# A nanobody against diphthine--ammonia ligase

The target is diphthine--ammonia ligase from Oceanobacillus luteolus, or possibly one domain of it. The binder, a nanobody, sits on a site made largely of loops, with contributions from helices and strands.

Target sequence: MRTGLSFSGGKDSTFALYRLKEQGISAVCLITTIWKENGETVAHGEKLERLKQQANQLGIPLELVVTDFESYTTDYKQKLMELKHIYKLEAIAYGDIYLEGHRKWGEELAKSVDLKSLYPLWTDQDKAIQLLYDFVASGFKSRVIKVDEEKLPKEWVGREVDMNFIRDIQTYDVCPLGESGEYHTHVYDGPIFYSKSHRSEG

Starting nanobody: QVQLQESGGGLVQAGGSLRLSCAGSGRISSRYIMAWFRQAPGKEREFVSSISGSTGSTVYRDSVKGRFTIARDNAANAVYLQMNSLKPEDTAVYYCAALSMVTMKNYWGQGTQVTVSS

Every structure and outcome here is a model's prediction rather than an experimental result. Numbering is sequential along each chain, not an antibody scheme, and residues belong to the binder unless marked as the target's. Each trial mutates the template, meaning the best design so far.

## The CDR1 and CDR3 loops

The first trial is V102T in CDR3. V102 rests against target G101, while its backbone hydrogen-bonds to target H102. With V102T, predicted binding weakens, so the starting design remains the template. Threonine keeps the backbone-to-backbone bond with target H102 but loses the other contacts. Since it resembles valine in shape, the likely cost is a polar hydroxyl where a methyl suits the helix surface.

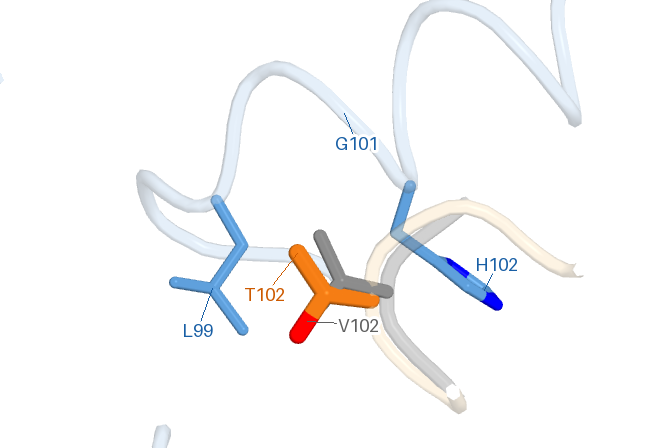
V102T beside target L99, G101 and H102, with the old side chain gray, the new one orange and target residues blue. Throughout, dashed lines are the polar contacts of just the one model drawn; only those that persist from model to model count as bonds in the text.

A35M enlarges a CDR1 alanine that lies against target F69. Here the mutation sharply lowers predicted binding and is dropped. Methionine still meets target F69, as F47 and S50 now do, and N106 gains a hydrogen bond to the backbone of target E70. However, F37 leaves target F69, and S54 loses target G181 and H184. The added bulk probably shifts how the whole nanobody sits.

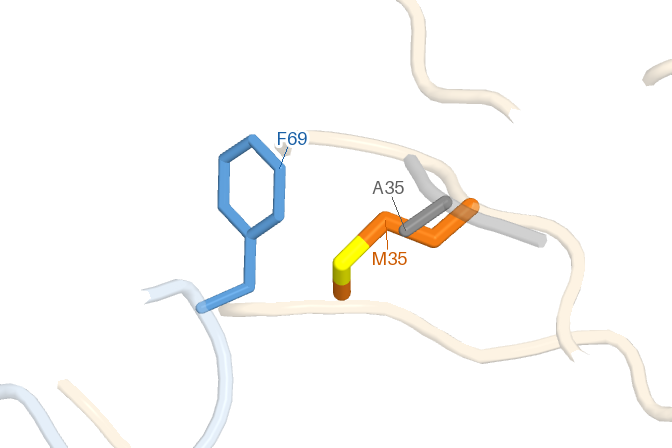
A35M beside target F69.

S30L replaces a CDR1 serine that hydrogen-bonds to the backbone of target S180. The predicted effect on binding is negative, and the template stays. Leucine gives up that bond and leans on target D148. A bulky, nonpolar group plausibly fits poorly beside this charged loop.

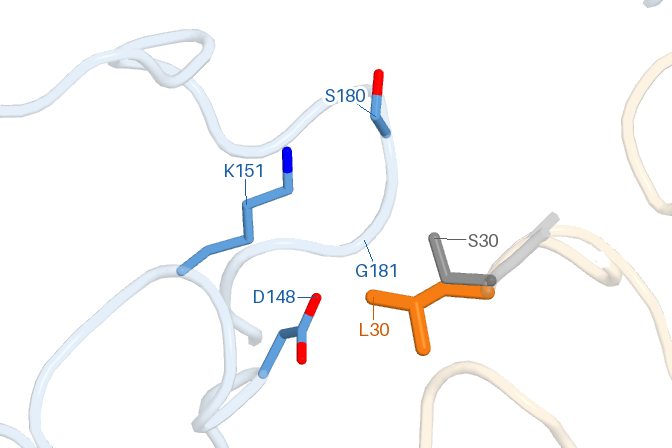
S30L with target D148, K151, S180 and G181.

M101N changes a CDR3 residue whose backbone hydrogen-bonds to target H102. Following M101N, the nanobody is expected to bind far less tightly, so methionine stays. The model finds no reliable placement for the variant, leaving no contacts to explain the loss. Methionine may help shape the loop that presents this backbone.

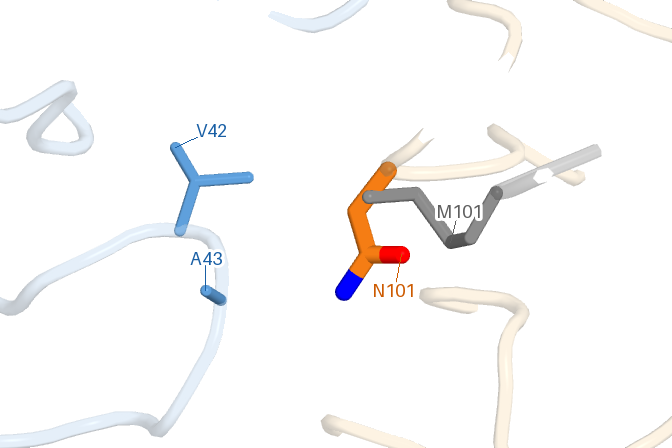
M101N with target V42 and A43.

L99I swaps the CDR3 leucine lying against target F69 for its isomer. The model says L99I greatly weakens the interface, and it is discarded. How this variant docks is uncertain. Isoleucine is just as nonpolar but branches closer to the backbone, which suggests a problem of shape.

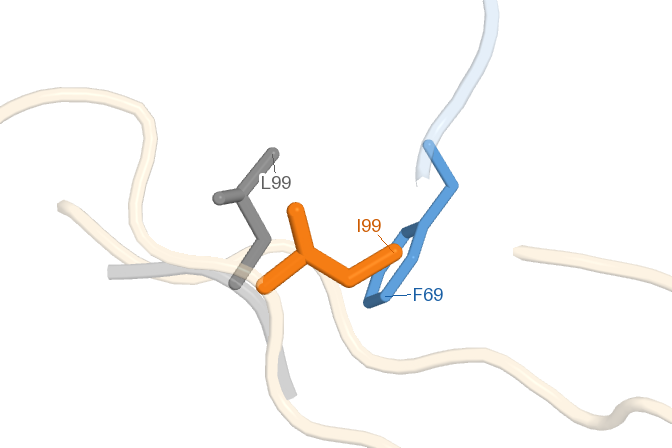
L99I laid onto the earlier design's pose, beside target F69.

S30Q puts a longer polar side chain in place of the serine bonded to the backbone of target S180. With S30Q, predicted binding weakens greatly, and serine stays. Glutamine keeps that bond and both touches and hydrogen-bonds to target D148, while V102 gains packing against target H102. But S54 loses target G181 and H184, and S57 switches its hydrogen bond from target K146 to target E40. Taken with leucine, this suggests that size is the difficulty at position 30, and that a local gain can unsettle the neighboring loop.

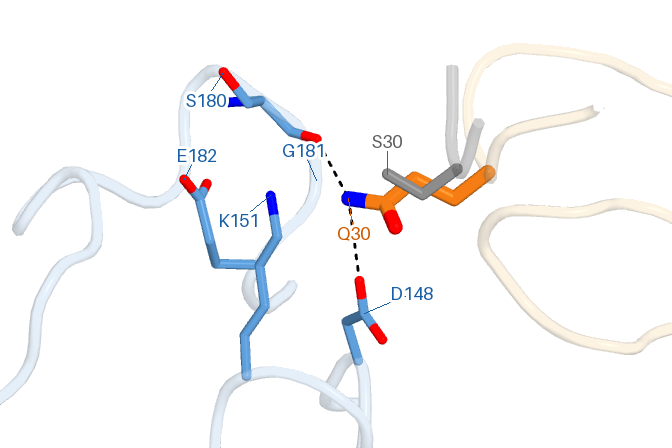
S30Q with target D148, K151, S180, G181 and E182.

## CDR2 beside target K146

S57T adds a methyl to the CDR2 serine that hydrogen-bonds to target K146. Here the mutation lowers modelled binding steeply and is not kept. Threonine loses the bond and only grazes target N38, E40 and G45. S54 also slips off target G181, and V59 off target W35. The branch probably keeps the hydroxyl from settling where serine's does.

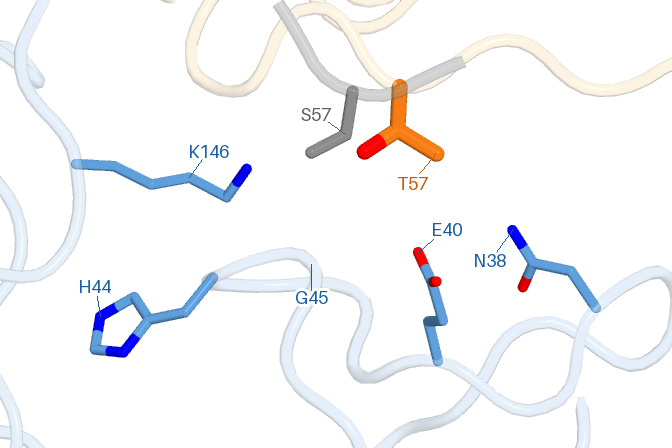
S57T among target N38, E40, H44, G45 and K146.

S57D replaces the same partner of target K146 with an acid. Its computed effect on binding is strongly negative, so the template is unchanged. No dependable bound arrangement emerges, although aspartate could in principle pair with lysine. Both mutations suggest a need for a small, neutral, unbranched side chain here.

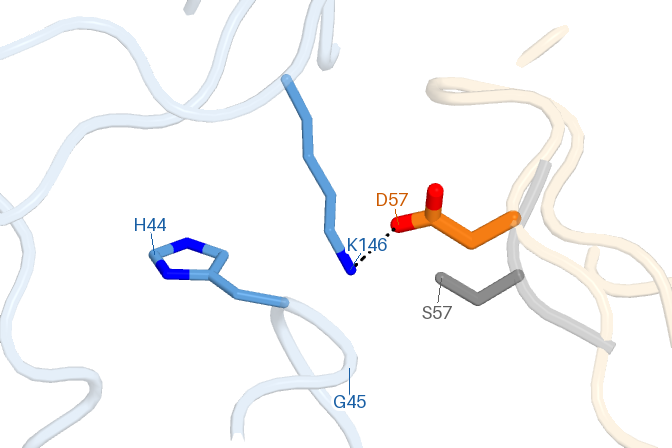
S57D with target H44, G45 and K146.

## CDR3 along the target's helices

T103S removes a methyl from a threonine that only brushes target G101 and W105. Following T103S, the nanobody is predicted to bind much less tightly, and threonine stays. Serine makes the same faint contacts, but its neighbors change. V102 trades a backbone hydrogen bond to target H102 for packing, and M104 loses its contact with that histidine. Threonine may therefore act by bracing the loop.

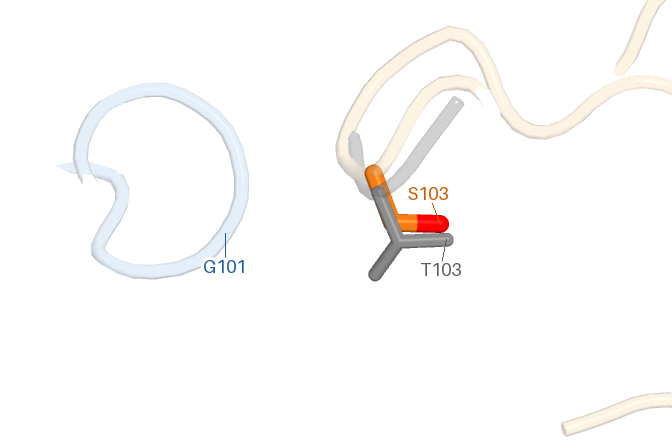
T103S near target G101.

T103V keeps the branched shape of that lightly touching threonine but removes its hydroxyl. The model says T103V severely weakens the interface, and it is set aside. The variant cannot be placed with confidence. With serine also disfavored, the loop seems to need both branch and hydroxyl.

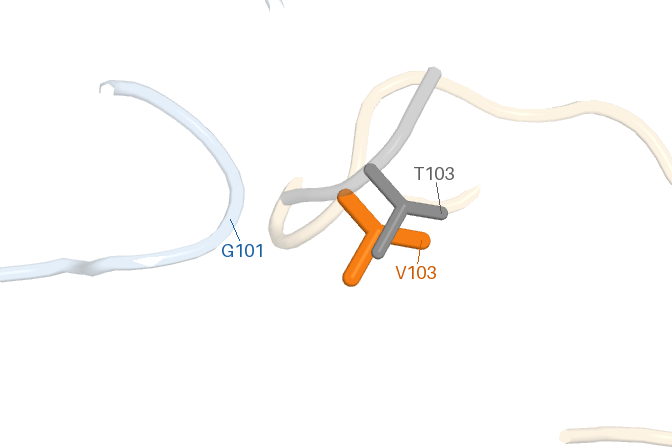
T103V near target G101.

L99Y puts an aromatic ring where leucine meets target F69. With L99Y, predicted binding falls sharply, and the starting design is still the template. There is no trustworthy complex to inspect. The rigid ring may be as awkward to accommodate as isoleucine's early branch.

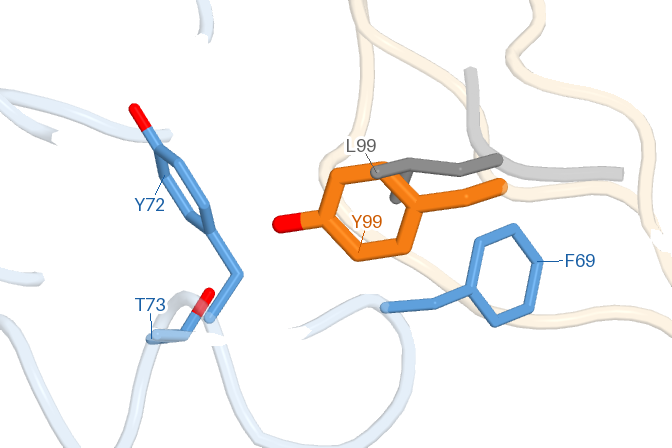
L99Y with target F69, Y72 and T73.

## The CDRs against the target's loops

S52N alters a CDR2 serine with no consistent target contact. Here S52N raises predicted binding, and the variant becomes the template. Asparagine lightly touches target V42 and A43, while S30 loses its bond to the backbone of target S180. These contacts do not readily explain the gain, though the amide might fill a gap or steady CDR2.

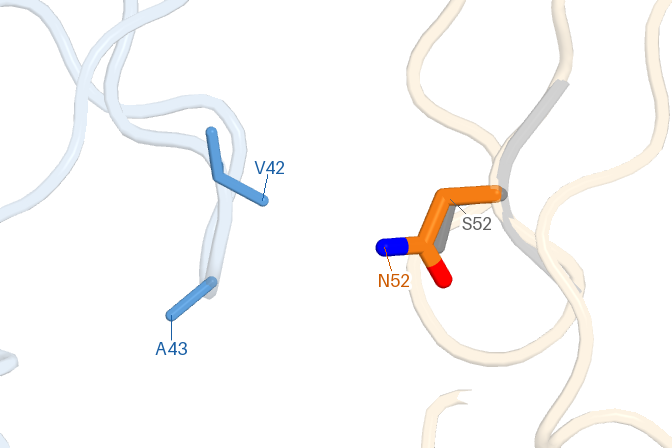
S52N near target V42 and A43.

L99K, made on the S52N template, replaces the leucine against target F69 with lysine. The predicted effect on binding is positive, and the template now carries S52N+L99K. Lysine still lies against target F69 and adds a hydrogen bond to its backbone, and the bond from S30 to target S180 returns. Unlike isoleucine or tyrosine, a slender, flexible chain can probably follow the ring and deliver an amine to the backbone carbonyl. Those two were tried without S52N, however, so the comparison is imperfect.

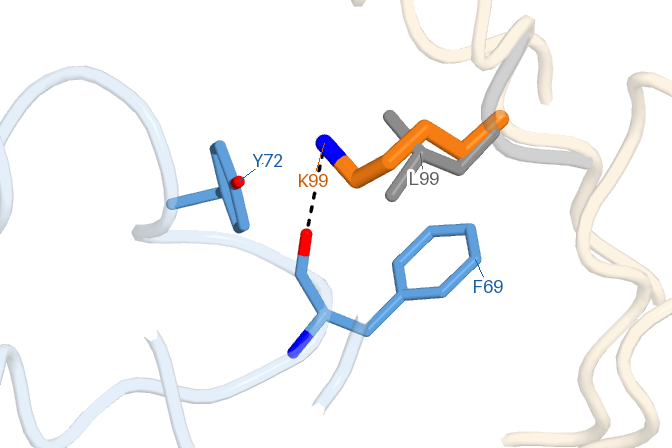
L99K with target F69 and Y72.

T58S trims a CDR2 threonine that skims target N38. Following T58S, the nanobody is expected to bind about as tightly as the template, which is retained. Serine skims the same residue, so the methyl appears to matter little here.

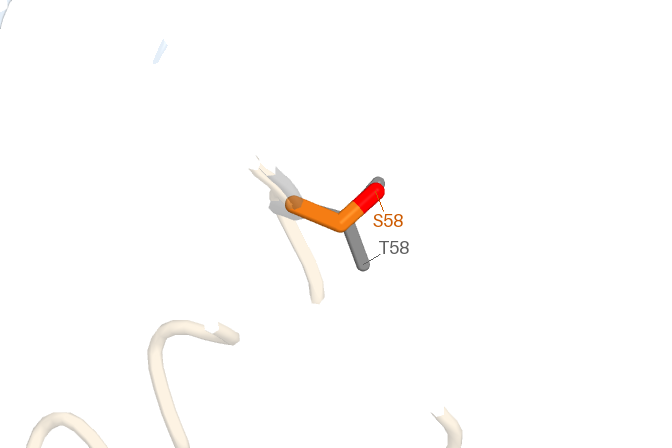
T58S, with no target residue close enough to be drawn.

S30G removes a side chain that, in this template, hydrogen-bonds to target D148, K151 and the backbone of target S180. The model says S30G leaves the interface about as strong, and the template keeps serine. Glycine makes only glancing contact with target D148. Serine's bonds may bring little net benefit because water can replace them. Alongside leucine and glutamine, tried on the starting design, this suggests that smallness matters more here than hydrogen bonding.

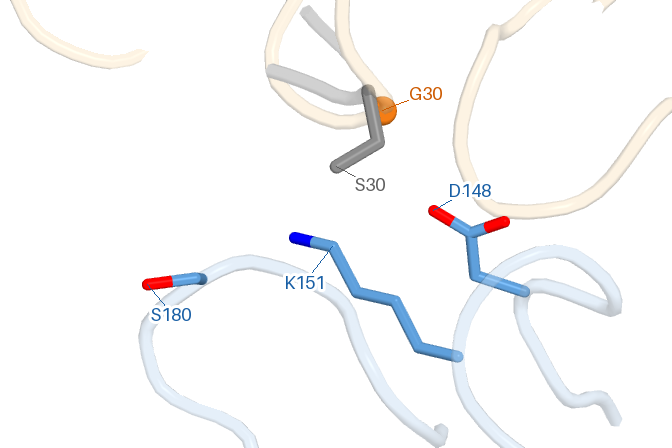
S30G with target D148, K151 and S180.

## The whole interface

The best design is S52N+L99K. It is predicted to bind far better than the start, and its interface is modelled with confidence.

Final nanobody: QVQLQESGGGLVQAGGSLRLSCAGSGRISSRYIMAWFRQAPGKEREFVSSINGSTGSTVYRDSVKGRFTIARDNAANAVYLQMNSLKPEDTAVYYCAAKSMVTMKNYWGQGTQVTVSS

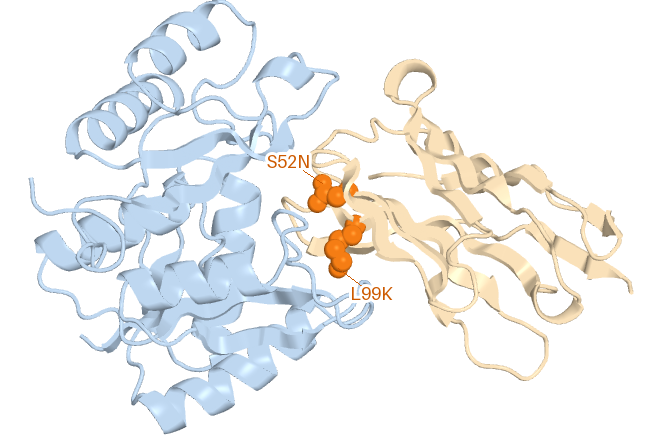
The final complex, with the target pale blue, the binder pale orange and the side chains changed by S52N+L99K as orange spheres.

The predictions favor a close-fitting, largely nonpolar cradle for target F69, built from I33, A35, F37, A97, K99 and N106. Position 35 does better small, and position 99 does best with a flexible chain ending in a hydrogen-bond donor. Framework R45 and R72 form salt bridges with target E70 and D148, respectively.

In CDR2, they favor asparagine at 52 and serine at 57, with S54, T55 and S57 holding the patch around target K146 and H184. In CDR3, they favor keeping nonpolar M101 and V102, whose backbones bond to target H102, and the branched, polar T103. Beside these, M104 lies against target Y72, H102 and W105.

Position 58 tolerates serine and position 30 glycine. The predictions disfavor bulk at 30 or 35, branching or negative charge at 57, isoleucine or tyrosine at 99, polar replacements at 101 or 102, and removing either the methyl or the hydroxyl at 103.